# Fitting a minibinder to a PqqD family protein

How does a binder cover a surface that is partly oily and partly charged? This site on a PqqD family protein from an Acidobacteriota bacterium mixes hydrophobic side chains, arginines, glutamates and exposed strand backbone. Burying any polar group costs it its water, so it needs a new partner. All structures and binding outcomes here come from computer prediction, not measurement.

Target: MIAITPATVLRRRSDVRYRRIEGEAVVLRQSAAEVLVLNEVGASVLDLADGERSVGEWIDALAEEYEGNSITLARDVLAFAAELAEAGLLEPVAGRSEP

Starting binder: QSEKAAIFRFLQMKLAPIKQLFEEFKESDEEELEEIASSFINIVEEVFDAIEEIEEEEDEEVDEVFKQIKLFIRFFNRKHKGGMVIIRLIQ

In silico complex, binder last:
Amino acid sequence: MIAITPATVLRRRSDVRYRRIEGEAVVLRQSAAEVLVLNEVGASVLDLADGERSVGEWIDALAEEYEGNSITLARDVLAFAAELAEAGLLEPVAGRSEP
Amino acid sequence: QSEKAAIFRFLQMKLAPIKQLFEEFKESDEEELEEIASSFINIVEEVFDAIEEIEEEEDEEVDEVFKQIKLFIRFFNRKHKGGMVIIRLIQ
Repeated sequence: MIAITPATVLRRRSDVRYRRIEGEAVVLRQSAAEVLVLNEVGASVLDLADGERSVGEWIDALAEEYEGNSITLARDVLAFAAELAEAGLLEPVAGRSEP
Repeated sequence: QSEKAAIFRFLQMKLAPIKQLFEEFKESDEEELEEIASSFINIVEEVFDAIEEIEEEEDEEVDEVFKQIKLFIRFFNRKHKGGMVIIRLIQ
């Protein structure tokens, strides 16, 4: 169980390969031999999960792109980040936090 | 550019196996699902290996293959009950 907050910095795990297609993503988690499709928001999260940006920074970037309600968006992105980490697609970067 | 053309031919050759797996899935029972999913995942691994040699992000021939992969995944998840660990949709 991973606690995700806006200060959490996440990166794609090294065995994750993906390609965006029509806004969505086809994802291969190679070590687990799993294939997934993520919707457009999930695909954008994979692009943002670079180990440098916090989840809070993802929320800001997505709010500009999708023009959604910021409180609902923040809640949804945090839950989604936790879901992706549980699915083995993302991992936290130890000792990193947004100032 | 003969290496790149060979890679594109390899990718296009994967469309037929994907279509065959699609037809097998339509007529399959629960006993066959794991084998179909395993075969599909192997094809996906081969596709990702091949595209890493091409360095270009936007290509219609590559996109065609990935569109079929995406379609299969969605079809598989629509018909398959329960969470097969191998093929999933998130959200």

Each round changes the incumbent, the best binder so far, and is compared with it.

## F40Y/E57M/I73L/R74K

What comes of three conservative changes and a loop methionine? Computed binding goes far down, and no reliable pose emerges. In the incumbent, I73 on helix 3 rests on target V35, L36 and V37, and R74 pairs with target E24. Without a pose, the loss cannot be traced.

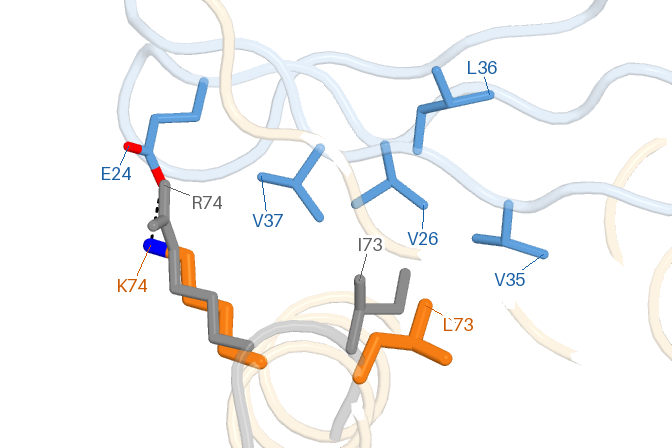
I73L and R74K near target E24, V35 and V37, with old side chains gray, new ones orange and target residues blue. The close-ups each come from a single predicted structure, whose polar contacts are dashed; some don't hold up in repeat predictions, and the text doesn't count them.

## E45W/F66Q/R74I/R88Y

What if the aromatic rings are redistributed? Computed binding goes down sharply, and the binder shifts. W45 reaches more of the target, but Q66 loses the phenylalanine's packing against target R19 and V26. Salt bridges to target E24 and E34 vanish, as does position 88's backbone pairing. The added contact apparently cannot repay these losses.

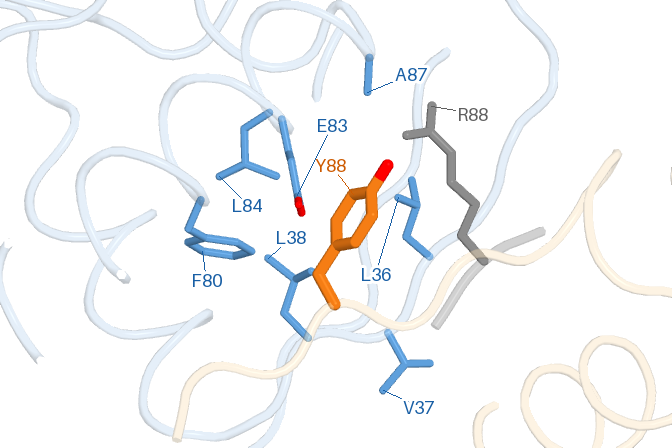
R88Y beside target L36, L38 and F80, with the old binder overlaid on the new pose.

## E57T/R88K

Can threonine serve in the loop and lysine in the strand? Computed binding stays about level, and the starting design remains. T57 only grazes target R19, while K88 loses arginine's salt bridge to target E34 and its backbone bonds. The contacts do not explain why this costs so little.

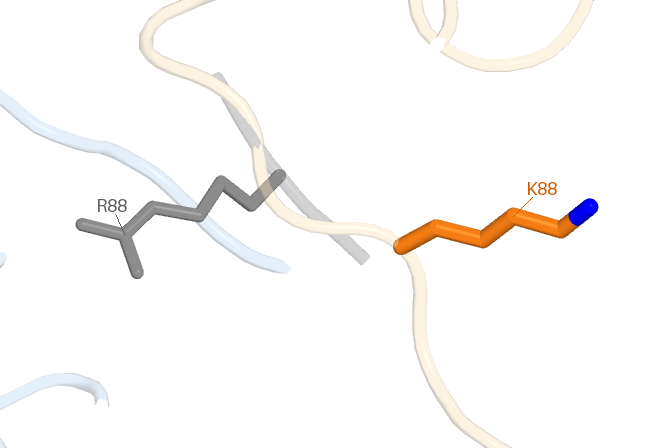
R88K, with the old binder overlaid on the new pose and no target residue close enough to draw.

## E45M/E57L/I86G/R88E

What follows when two glutamates turn hydrophobic, a glycine enters and a charge reverses? Computed binding goes up, making this the incumbent. On helix 2, M45 keeps target L28 and adds A33, plausibly suiting that nonpolar patch better than glutamate. L57 and G86 preserve their backbone bonds. The gain comes despite E88 facing the like charge of target E34, and no single change can claim it.

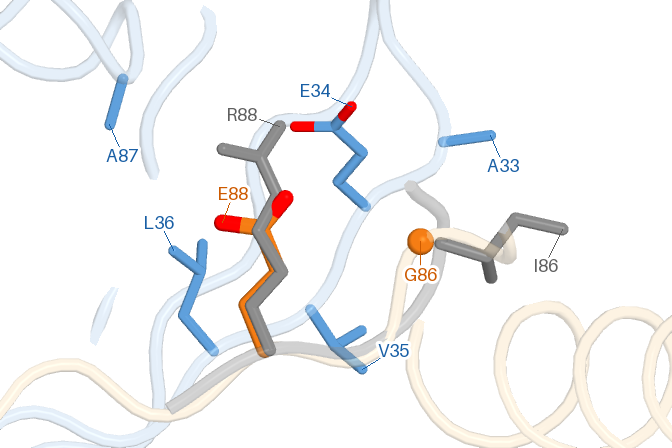
R88E and I86G beside target E34, V35 and L36.

## F48V/E52Q/D59A/I73V

How do smaller side chains and fewer acids fare? The pose moves, and computed binding goes down steeply. F48 on helix 2 spans target R17, Y18, V26 and L28, whereas valine reaches only L28. Neutral Q52 gives up the salt bridge to target R17. Both losses probably matter, while V73 retains its contacts.

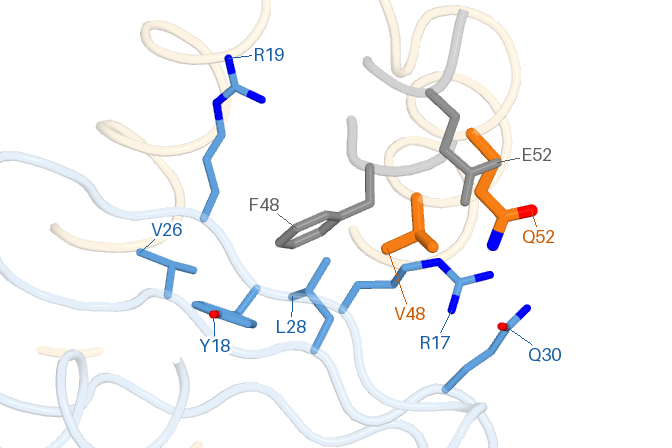
F48V and E52Q near target R17, Y18, V26 and L28.

## E88R/L89V

What about restoring the strand's arginine and shortening its neighbor? Up goes computed binding, and this becomes the incumbent. R88 replaces repulsion from target E34 with a salt bridge, while keeping its backbone bonds to target V35 and V37. That is the likeliest explanation, although R88 also lies near positive target R29, and V89 makes less contact with target V37 than leucine did.

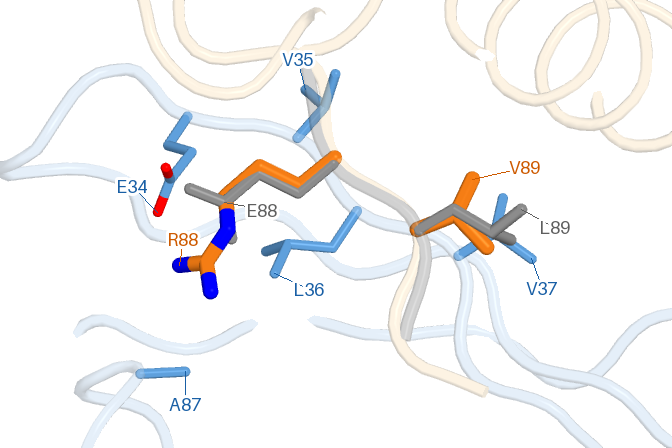
E88R and L89V beside target E34, L36 and V37.

## D63E/R74K/V85G/I90P

How does proline near the tail fare, alongside three other changes? Computed binding goes down. I90 nestles among target L36, L38, F80, E83 and L84 and bonds to the backbone of target V37 and N39. Proline, which lacks a backbone NH, keeps none of this, and the strand pairing slips. E63 also loses its bridge to target R19, though K74 still pairs with target E24.

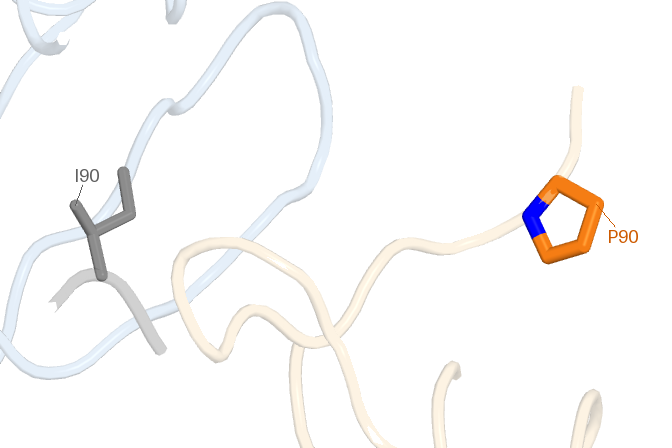
I90P, with the old binder overlaid on the new pose and no target residue within drawing range.

## D63P/F66M/G86W/Q91R

And proline in helix 3, with methionine, tryptophan and arginine elsewhere? This sends computed binding down. P63 abandons target R19 and I21, and the binder's L57 and V62 also let go of that arginine. M66 keeps the phenylalanine's partners, and W86 and R91 add contacts, so the loosened hold on target R19 is a reasonable suspect.

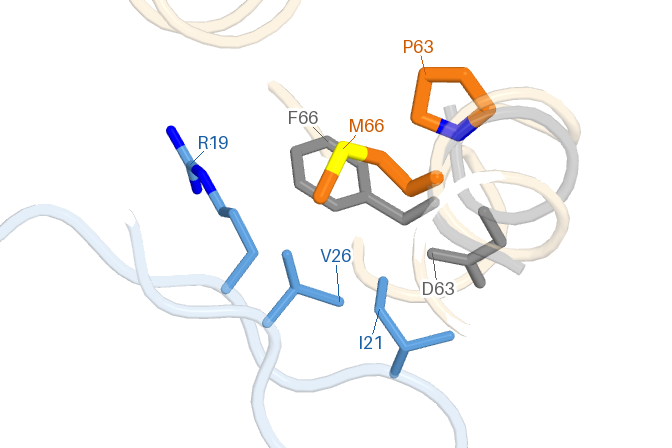
F66M and D63P near target R19, I21 and V26.

## V44W/I69Y

What happens with a large aromatic on each of helices 2 and 3? Computed binding goes down heavily, leaving no dependable pose. In the incumbent, V44 meets target V35 and I69 meets target V26. These close fits probably lack room for at least one of the rings.

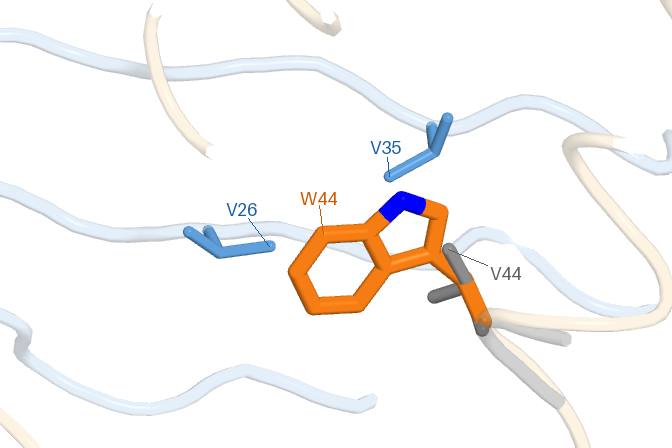
V44W near target V26 and V35.

## E52N/L57R/V89Y/I90M

Do new polar groups and a flexible methionine move the result? They take computed binding down. N52 trades the salt bridge to target R17 for a hydrogen bond, and M90 keeps the strand pairing but misses target F80. These losses, and perhaps R57's charge near target R19, seem to outweigh Y89's new hydrogen bond to target E24.

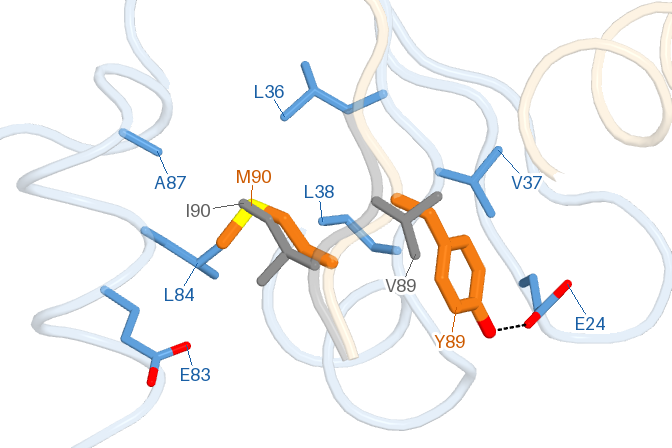
I90M and V89Y near target E24, L36, L38 and L84.

## F25L/M45E/L57E/G86I

What if three positions revert and helix 1 gains a leucine? Computed binding goes down. E45 loses target A33, E57 merely brushes target R19, and L25, like the phenylalanine before it, makes no lasting contact. I86 keeps its backbone bond. This supports the earlier M45, L57 and G86 as a group without separating them.

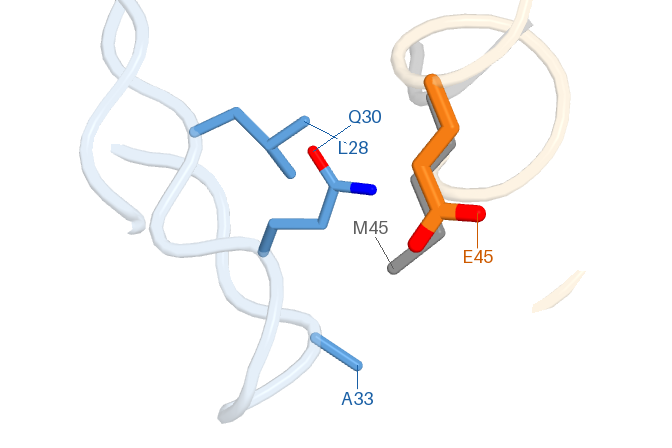
M45E beside target L28, Q30 and A33.

## D49E/V62I/G86I/I90P

Does proline at 90 behave differently in other company? Computed binding again goes down, this time with a shifted pose. P90 leaves the target, and the binder's positions 86 and 88 lose their backbone bonds to target V35. E49 and I62 alter little, which points toward the disrupted strand.

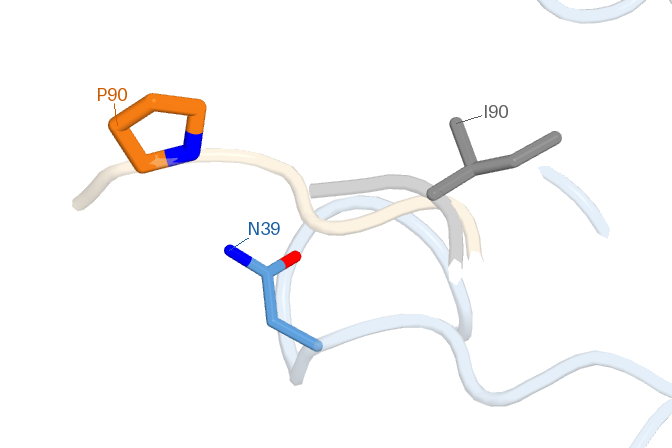
I90P near target N39, with the old binder overlaid on the new pose.

## F40L/E56D

What does trimming a helix 2 ring and a loop acid do? Computed binding hardly moves, and the incumbent stays. L40 loses the phenylalanine's contact with target V35, while position 56 has no steady partner either way. That ring appears dispensable, perhaps because the binder's I41, V44 and I73 also cover target V35.

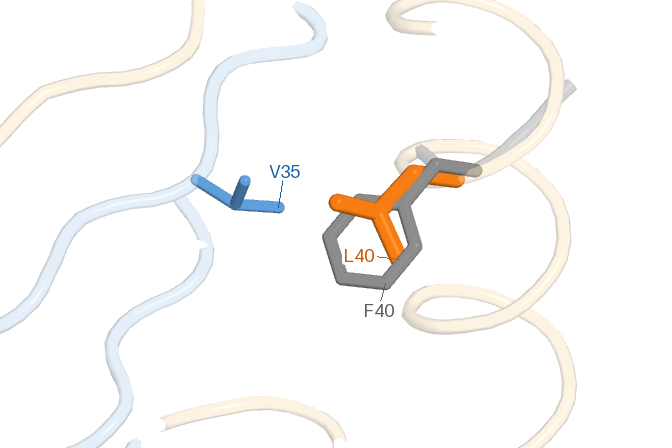
F40L beside target V35.

## F48M/K70F/V89F/I90Y

Suppose one ring leaves helix 2 and three arrive elsewhere? Computed binding goes a long way down. M48 loses target Y18 and V26. F70 still packs but cannot form lysine's salt bridges to target E22 and E24. Y90 forfeits both the hydrophobic pocket and the backbone pairing, so several anchors fail together.

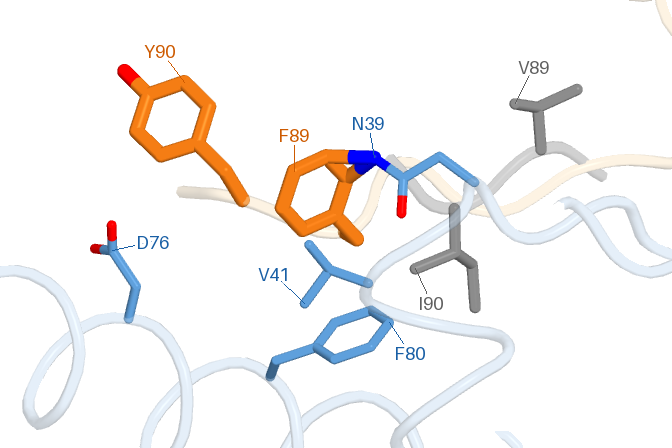
I90Y and V89F near target N39, D76 and F80, with the old binder overlaid on the new pose.

## I41R/K67E/G86S/R88L

How does a rearrangement of charges fare? It drives computed binding far down. E67 on helix 3 loses lysine's bridge to target E22, and K70 loses its own. L88 retains backbone pairing but cannot bridge to target E34. Since E88 was tolerated earlier, acid at 67 or R41's charge against nonpolar target A33 and V35 may matter more.

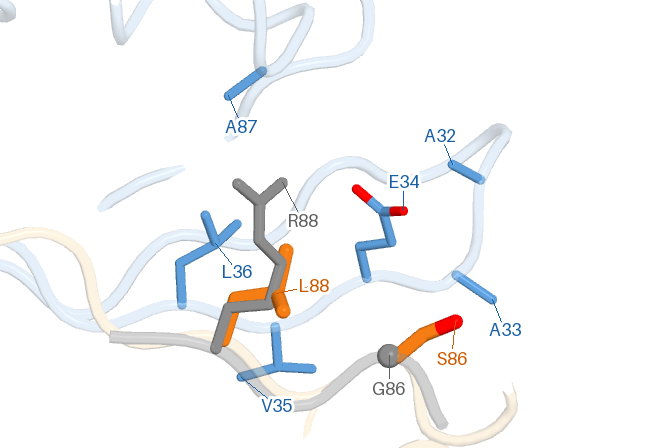
R88L and G86S beside target E34, V35 and L36.

## F40L/D49E/K70R/I90P

What do three mild changes do when joined by proline at 90? Computed binding goes down. R70 preserves lysine's salt bridges, though it loses target V26. F40L cost little earlier, and E49 has no steady partner. P90 once more gives up the pocket and its backbone bonds, making it the likeliest cause.

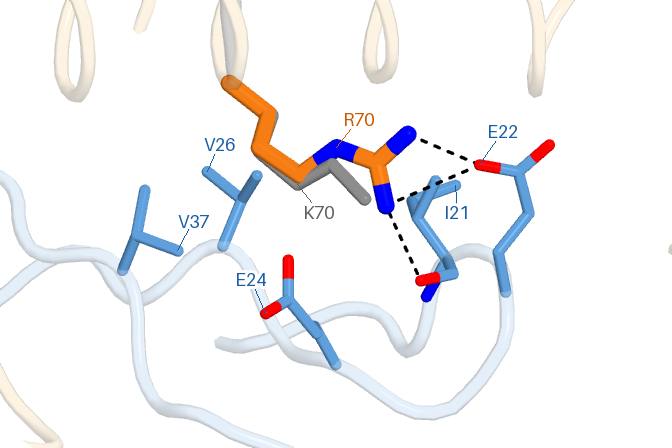
K70R near target I21, E22, E24 and V26.

## What the predictions favor

The best design comes from the E88R/L89V round. It differs from the start by E45M/E57L/I86G/L89V, with higher computed binding and a confidently modelled interface.

Final binder: QSEKAAIFRFLQMKLAPIKQLFEEFKESDEEELEEIASSFINIVMEVFDAIEEIEELEDEEVDEVFKQIKLFIRFFNRKHKGGMVGIRVIQ

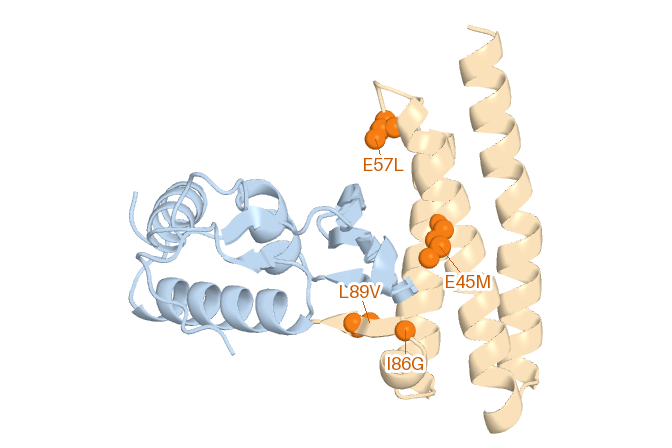
The final complex, with the target pale blue, the binder pale orange and side chains that differ from the start as orange spheres.

The predictions favor a binder strand paired with the backbone of target V35, V37 and N39, with I90 filling the pocket by target L36, L38, F80 and L84. On the binder's helices, they favor aromatic F48 and F66 over target V26 and its neighbors, compact hydrophobics at 41, 44, 69 and 73, and M45 against target L28 and A33, in company with L57 and G86.

Around that core, they favor complementary charges: the binder's E52 and D63 for target R17 and R19, and its K67, K70, R74 and R88 for target E22, E24 and E34. Binder position 40 is more forgiving.

Designs with proline at 63 or 90, large rings at 44 and 69, a smaller residue at 48, or no positive charge at 67 or 70 all lose computed binding. These changes always come with others, so each remains an inferred thing to avoid.